# Minibinder changes against an Acinetobacter baumannii helicase domain

The target is the DnaB-like helicase N-terminal domain-containing protein of Acinetobacter baumannii.

Target sequence: MNYLHSVPTEQGVLVSLLSLADGVDQYIQRLSRDYFSGKHQIIFDAIKAIHDRGEQIDFILVWDEIKKNPLNLHHIDEQYMLTLNAEAPTLISTLEQHIEKLHRLMVRRK

Starting binder sequence: MSEEEEREEELKRRIERKSETFAEAIEKIAENRPAGMSPATLFRAIRNIVLNDGVVKQLDSIKNPGVRAVAEREVAALLALLERIKERLERQ

A model of the two together, with the target as the first chain:
Amino acid sequence: MNYLHSVPTEQGVLVSLLSLADGVDQYIQRLSRDYFSGKHQIIFDAIKAIHDRGEQIDFILVWDEIKKNPLNLHHIDEQYMLTLNAEAPTLISTLEQHIEKLHRLMVRRK
Amino acid sequence: MSEEEEREEELKRRIERKSETFAEAIEKIAENRPAGMSPATLFRAIRNIVLNDGVVKQLDSIKNPGVRAVAEREVAALLALLERIKERLERQ
Repeated sequence: MNYLHSVPTEQGVLVSLLSLADGVDQYIQRLSRDYFSGKHQIIFDAIKAIHDRGEQIDFILVWDEIKKNPLNLHHIDEQYMLTLNAEAPTLISTLEQHIEKLHRLMVRRK
Repeated sequence: MSEEEEREEELKRRIERKSETFAEAIEKIAENRPAGMSPATLFRAIRNIVLNDGVVKQLDSIKNPGVRAVAEREVAALLALLERIKERLERQ
């Protein structure tokens, strides 16, 4: 099934990108949509689009970016986004280790 | 007005506009709780969104005293809003 993805690790990385005050460039440069599965790719694409425009990443901007393409709403809704922020663990202190885990899983999938 | 004073005033206005827009978005989220989400879960989401984004995270990096005073006022307003939302959701 999807045992080559770690949903909790993907969630934690995404929340960490939303939570960082500075230094987010280094992590976004090391990531690509291929690190994530399903709806998490939609979230990452929104984060990257905001970052590439030079805007500060926050939840409101990310959700607005996702909603710009109505087809995304077939895969992700506001409840998921809010739940992610309420429940996903913050991984900032171990963020590099978790990104490395996502990388290893991505390599095994290819 | 000097060039520096004009730059300072533009930064203050930008902080005020961003904080107002952010607060409006937060209020909409609080008023439209998803049917499958408990009030407690919604408050945790809103708290984390407020505390981890916007002017709150950037406050310590603002060095200009006048700009910092505006930012501190806007952060205080956001924290007050968060407290009102908490009380509202606890009554549900």

All complexes described here are computed models, and the binding outcomes are predicted from them rather than measured.

## Binder helices 1 and 2 and their connecting loop

Trial 1 applies G36T/N52H to the starting design, which is the initial parent. Binder Gly36, in the loop, only grazes target Gln79, while Asn52 on helix 2 rests against target Ser19. The result is a large predicted loss, and the parent is kept. The variant cannot be placed reliably on the target, so its contacts are unknown. Threonine may restrict a loop conformation that glycine allows, or the histidine ring may fit poorly beside target Ser19.

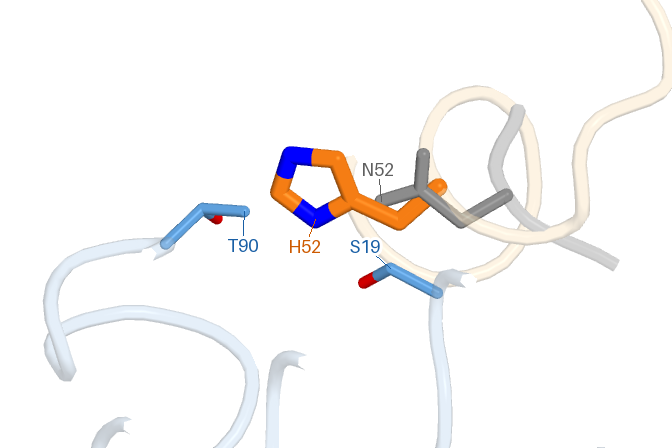
N52H beside target Ser19 and Thr90, with the old side chain in gray, the new one in orange and target residues in blue. The close-ups each come from a single predicted structure, whose polar contacts are dashed; some don't hold up in repeat predictions, and the text doesn't count them.

Trial 2 makes I26V/A45K. Binder Ile26 on helix 1 has marginal contact with target Ile60, and Ala45 on helix 2 sits against target Leu82 and Ala86. Predicted binding is greatly reduced, and neither change is kept. No dependable complex emerges. A long, charged lysine plausibly fails to fit the nonpolar space that holds a methyl group, although the shorter valine may also contribute.

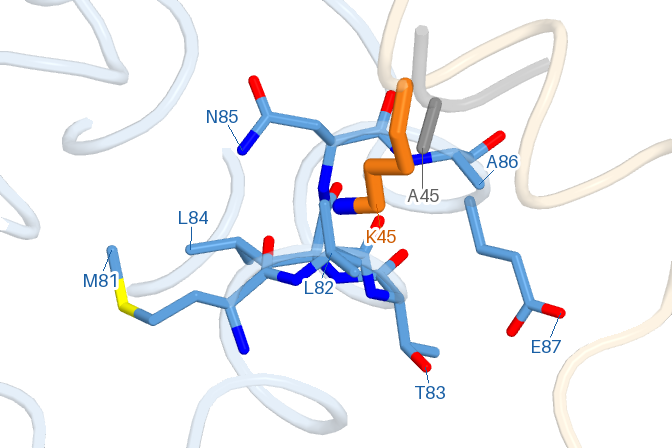
A45K overlaid on the parent's pose, with target residues Met81 through Glu87.

In trial 3, A25M/M37S alters binder Ala25, which touches target Ile60 from helix 1, and the loop residue Met37, which lies across target Gln79, Leu82 and Thr83. The variant ranks far worse and is dropped. Its binding position is uncertain. Serine is probably too short and polar to cover the surface that Met37 covers, and the effect of methionine at position 25 cannot be separated from this.

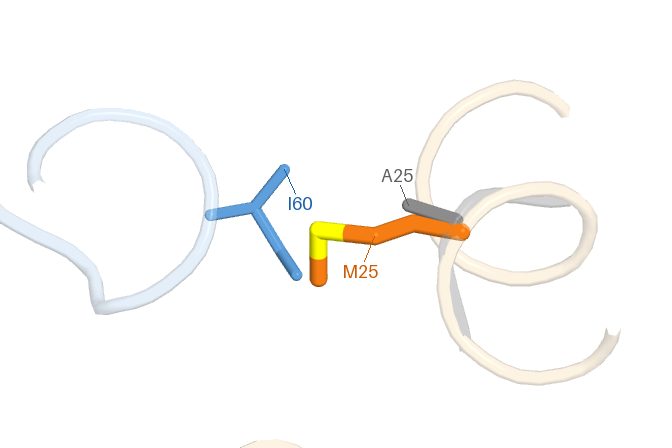
A25M overlaid on the parent's pose, next to target Ile60.

## The start of binder helix 3 and the face of helix 2

Trial 4 introduces K18H/G54P. Binder Lys18 on helix 1 forms a hydrogen bond with target Gln56, which Gly54, at the start of helix 3, only brushes. The pair gives a predicted gain and becomes the parent. Pro54 now rests on target Gln56, whereas His18 gives up the hydrogen bond and only skims target Asp58. Binder Lys57 also loses its hydrogen bond to the target Leu18 backbone and its packing against target Leu20. Proline is well tolerated at the start of a helix, and its added surface and rigidity may outweigh these losses, though it is not tested alone.

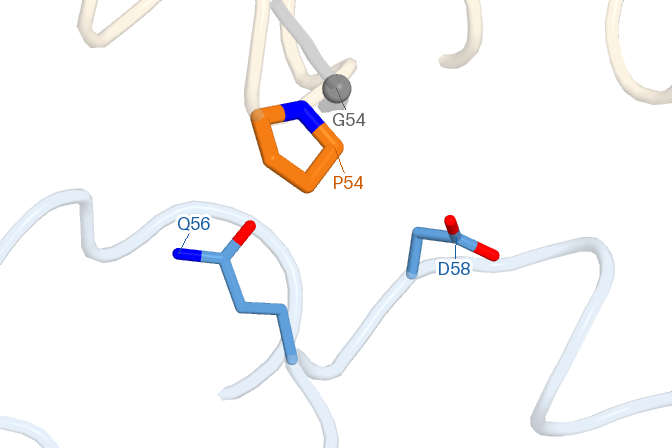
G54P with target Gln56 and Asp58.

Trial 5 makes R44V/N52Q on helix 2. Binder Arg44 lies against target Ala86 and forms a salt bridge with target Glu87, while Asn52 both touches and hydrogen-bonds to target Ser19. A large predicted loss follows, so the parent stands. The model finds no trustworthy arrangement of the two chains. Valine lacks the reach and charge of arginine, and glutamine, although it keeps the amide, may carry it too far for target Ser19.

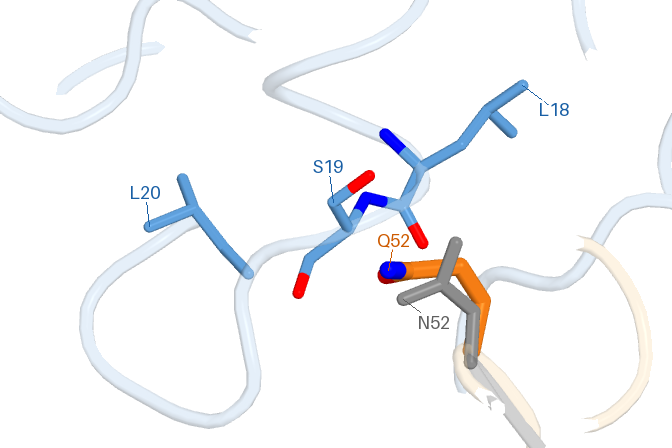
N52Q overlaid on the parent's pose, with target Leu18, Ser19 and Leu20.

In trial 6, N48D/I49V changes two neighbors on the same helix. Binder Asn48 hydrogen-bonds to the backbone of target Asn85, and Ile49 contacts target Phe59 and Asn85. Predicted binding falls steeply, and the pair is set aside. The complex is too uncertain for contacts to be read. Both changes look conservative, but aspartate loses the amide's ability to donate a hydrogen bond, and valine offers less nonpolar surface to target Phe59.

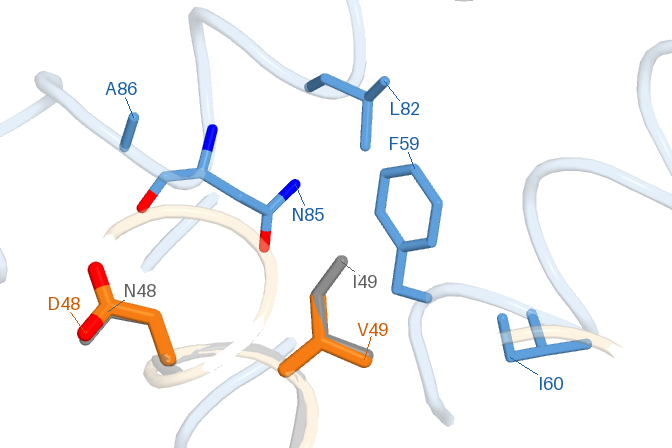
N48D/I49V overlaid on the parent's pose, with target Phe59, Ile60, Leu82, Asn85 and Ala86.

Trial 7 combines A45K/I49R. Binder Ala45 meets target Leu82 and Ala86, and Ile49, one turn along, meets target Phe59 and Asn85. This variant ranks far below the parent and is discarded. It has no well-defined binding mode. The likely difficulty is that two long, positively charged side chains must shed water to enter a largely nonpolar patch.

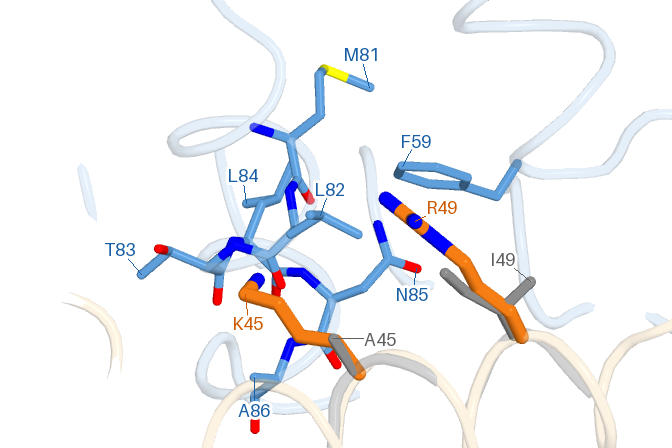
A45K/I49R overlaid on the parent's pose, with target Phe59 and Met81 through Ala86.

Trial 8 tests A45P/N52H, replacing the binder alanine against target Leu82 and Ala86 and the asparagine bonded to target Ser19. Predicted binding is much reduced, and the parent is retained. No reliable placement is obtained. Proline in the middle of helix 2 would interrupt its backbone hydrogen bonding and could distort the binding face. Histidine at position 52, also present in trial 1, may add to the problem.

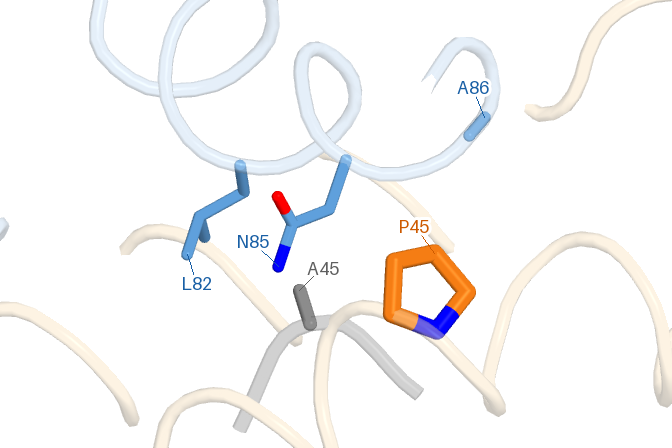
A45P with target Leu82, Asn85 and Ala86.

Trial 9 makes R44L/Q58M. Binder Arg44 contacts target Ala86 and pairs with target Glu87, and Gln58 on helix 3 hydrogen-bonds to target Gln56. The outcome is a large predicted loss, and neither change goes forward. The position of the binder is again unresolved. Both replacements are nonpolar, so they probably remove polar links that help to orient the two helices.

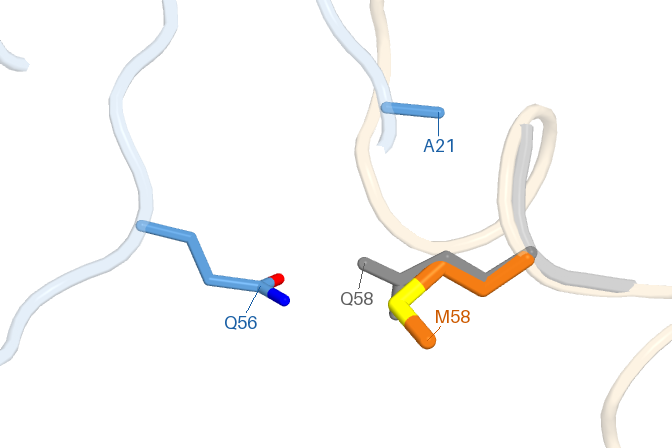
Q58M overlaid on the parent's pose, with target Ala21 and Gln56.

## Binder helix 1 and the turn into helix 3

Trial 10 introduces H18N/D53K. Binder His18 makes only glancing contact with target Asp58, and binder Asp53, in the turn, holds a like charge close to that same residue. Predicted binding is improved, and this variant becomes the parent. Lys53 forms a salt bridge with target Asp58, while Asn18 remains peripheral. Turning repulsion into attraction is the most plausible reason, although the two changes are not separated.

The surrounding contacts shift as well. Binder Phe22 gains contact with target Asp58, Ile26 settles against target Ile60, and Arg44 hydrogen-bonds to the target Ala86 backbone. Meanwhile, binder Met37 leaves target Gln79, Asn52 loses its hydrogen bond to target Ser19, and Lys57 loses its bond to the target Leu20 backbone.

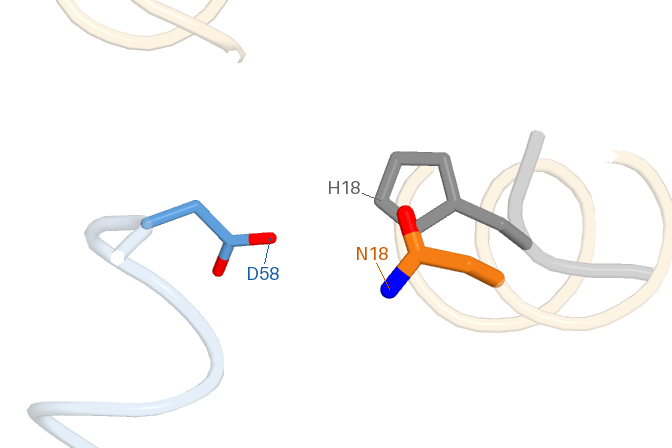
H18N beside target Asp58.

Trial 11 makes L11E/A25K on helix 1. Binder Leu11 has no consistent contact with the target, and Ala25 touches target Ile60. The variant ranks better and takes over as the parent. Glu11 still has no regular partner on the target. Lys25 keeps the contact with target Ile60 and extends to target Asp64, lying against it and forming a salt bridge. Lysine seems suited here because its hydrocarbon stem can cover a nonpolar residue while its tip reaches an acid. An indirect contribution from Glu11 remains possible.

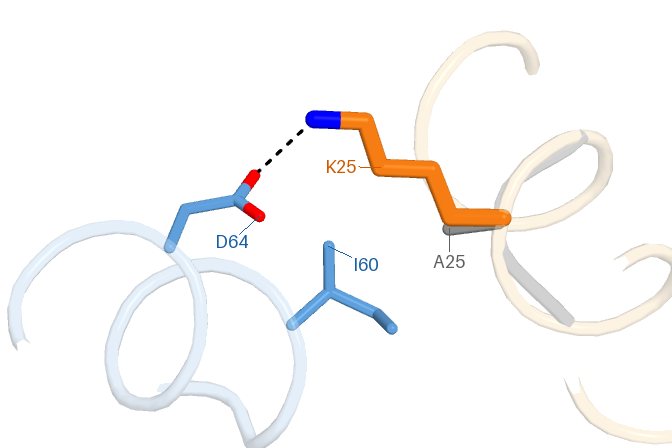
A25K with target Ile60 and Asp64.

In trial 12, K25L/P54K replaces binder Lys25, which contacts target Ile60 and Asp64, and Pro54, which by now nestles against target Ala21, Gln56 and Ile57. Predicted binding drops sharply, leaving the parent in place. Leu25 retains only target Ile60, and Lys54 only target Gln56. Binder Phe22 also parts from target Asp58, and binder Gln58 loses its hydrogen bond to target Gln56. The loss is consistent with a need for charge at position 25 and a compact ring at position 54, in unknown proportions.

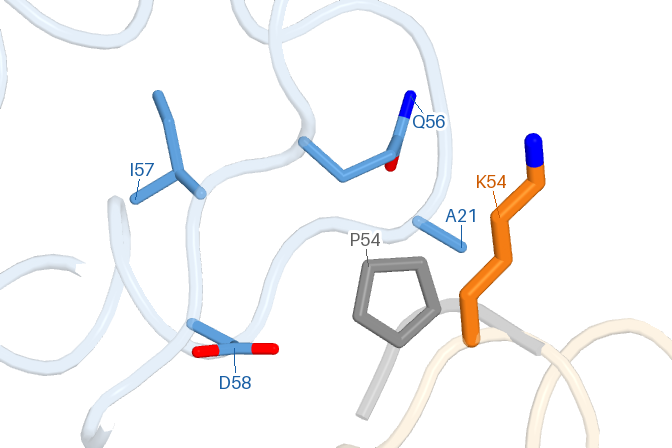
P54K with target Ala21, Gln56, Ile57 and Asp58.

## The surface around target Leu82 and Asn85

Trial 13 applies I29T/N48D. Binder Ile29 on helix 1 leans on target Leu82, and Asn48 hydrogen-bonds to the target Asn85 backbone. The variant ranks far worse and is not kept. Thr29 still reaches target Leu82, but Asp48 loses the hydrogen bond and only grazes target Asn85 and Ala86. Binder Arg44 loses both its packing and its hydrogen bond at target Ala86, and Pro54 separates from target Ile57. As in trial 6, aspartate's inability to donate a hydrogen bond may loosen helix 2, and threonine is also a less hydrophobic partner for leucine.

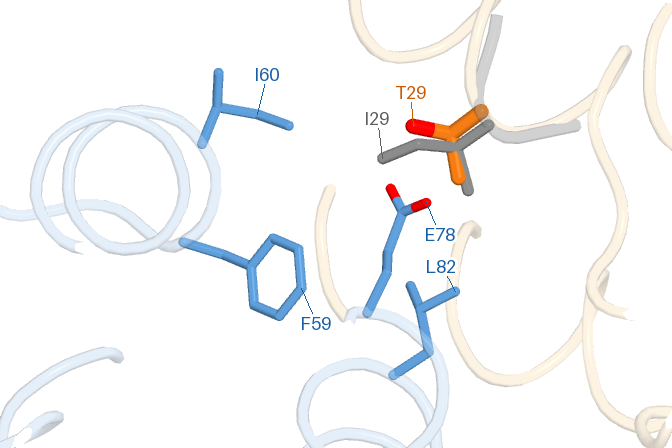
I29T with target Phe59, Ile60, Glu78 and Leu82.

Trial 14 makes A45Y/K57L. Binder Ala45 sits against target Leu82 and Ala86, while Lys57 on helix 3 lies along target Ser19 and Ala21 and hydrogen-bonds to the Ser19 backbone. A large predicted loss rules out the pair. The model cannot settle on a credible complex. Tyrosine is probably too bulky for position 45, and a leucine side chain cannot supply the hydrogen bond of Lys57.

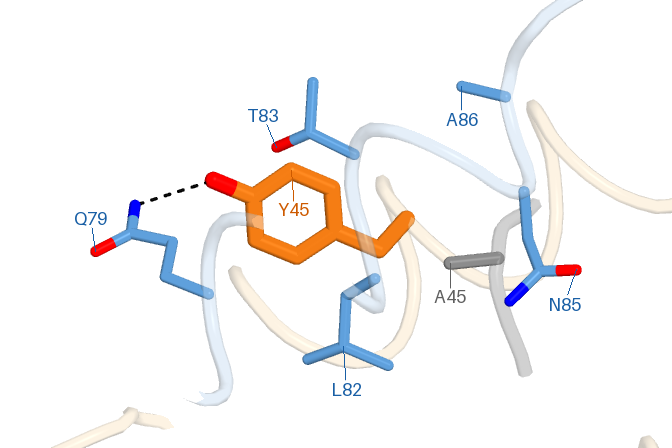
A45Y with target Gln79, Leu82, Thr83, Asn85 and Ala86.

Trial 15 tests F22Y/M37F. Binder Phe22 on helix 1 covers target Asp58 and Ile60, and Met37 contacts target Leu82 and Thr83. Predicted binding is strongly reduced, and the parent remains. Tyr22 keeps the same partners, and Phe37 even adds target Gln79. However, binder Lys25 loses its packing against target Asp64, Ile26 leaves target Ile60, and Pro34 leaves target Gln79. The larger side chains may nudge their neighbors away, but the contacts do not fully explain so large a loss.

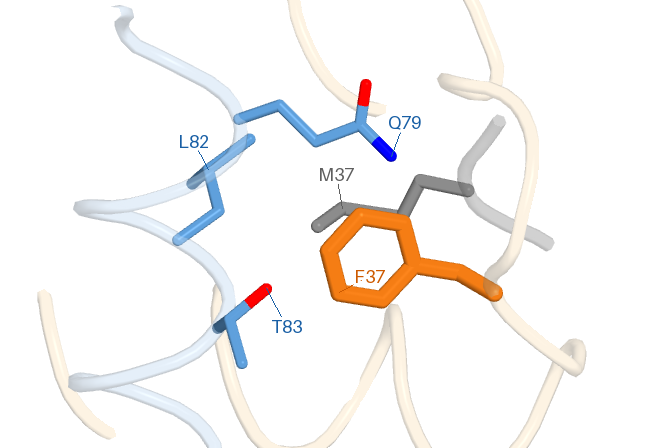
M37F with target Gln79, Leu82 and Thr83.

Trial 16 introduces R44N/I49K. Binder Arg44 lies against target Ala86 and hydrogen-bonds to its backbone, and Ile49 contacts target Phe59 and Asn85. The variant ranks far worse, so the parent is kept. Its orientation on the target is undetermined. Asparagine may be too short to replace arginine, like valine and leucine before it, and lysine would bring a charge into the nonpolar contact with target Phe59.

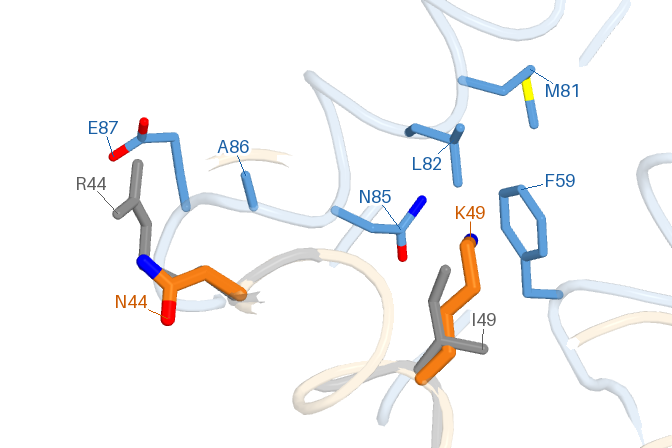
R44N/I49K overlaid on the parent's pose, with target Phe59, Met81, Leu82, Asn85, Ala86 and Glu87.

## The final design and the target's preferences

The best design is the variant from trial 11, which carries L11E/K18N/A25K/D53K/G54P relative to the start. It ranks far better than the starting design, and its interface is predicted with confidence.

Final binder sequence: MSEEEEREEEEKRRIERNSETFAEKIEKIAENRPAGMSPATLFRAIRNIVLNKPVVKQLDSIKNPGVRAVAEREVAALLALLERIKERLERQ

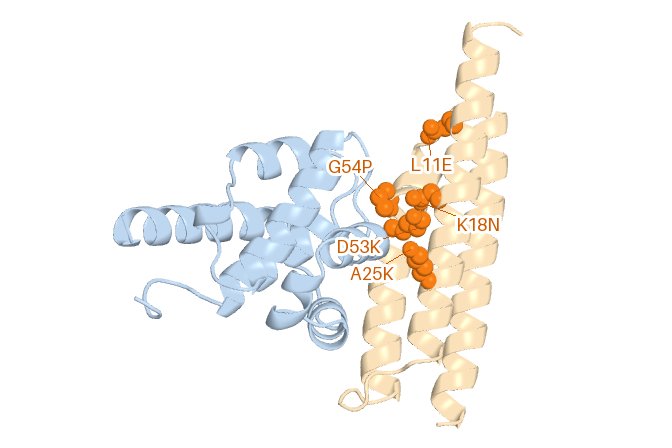
The final complex, with the target in pale blue, the binder in pale orange and side chains that differ from the start as orange spheres.

Because every trial pairs two changes, preferences at single positions are inferences. The predictions favor a closely fitted nonpolar center: binder Phe22 and Ile26 against target Ile60, Ile29, Pro34, Met37 and Leu42 around target Leu82, a small Ala45 against target Leu82 and Ala86, and Ile49 against target Phe59.

Around this center, they favor lysines at binder positions 25 and 53, facing target Asp64 and Asp58, and proline at position 54 against target Ala21, Gln56 and Ile57. They also favor keeping binder Arg44, Asn48 and Lys57, which hydrogen-bond to the target backbone at Ala86, Asn85 and Ser19, respectively, along with Asn52 beside target Ser19 and Gln58 bonded to target Asp22 and Gln56.

The features the predictions disfavor are bulk, charge or proline at binder position 45, a shorter or charged residue at 49, a shorter, uncharged one at 44, an acid at 48 or 53, a larger side chain at 52, and nonpolar replacements for the residues that supply salt bridges and hydrogen bonds.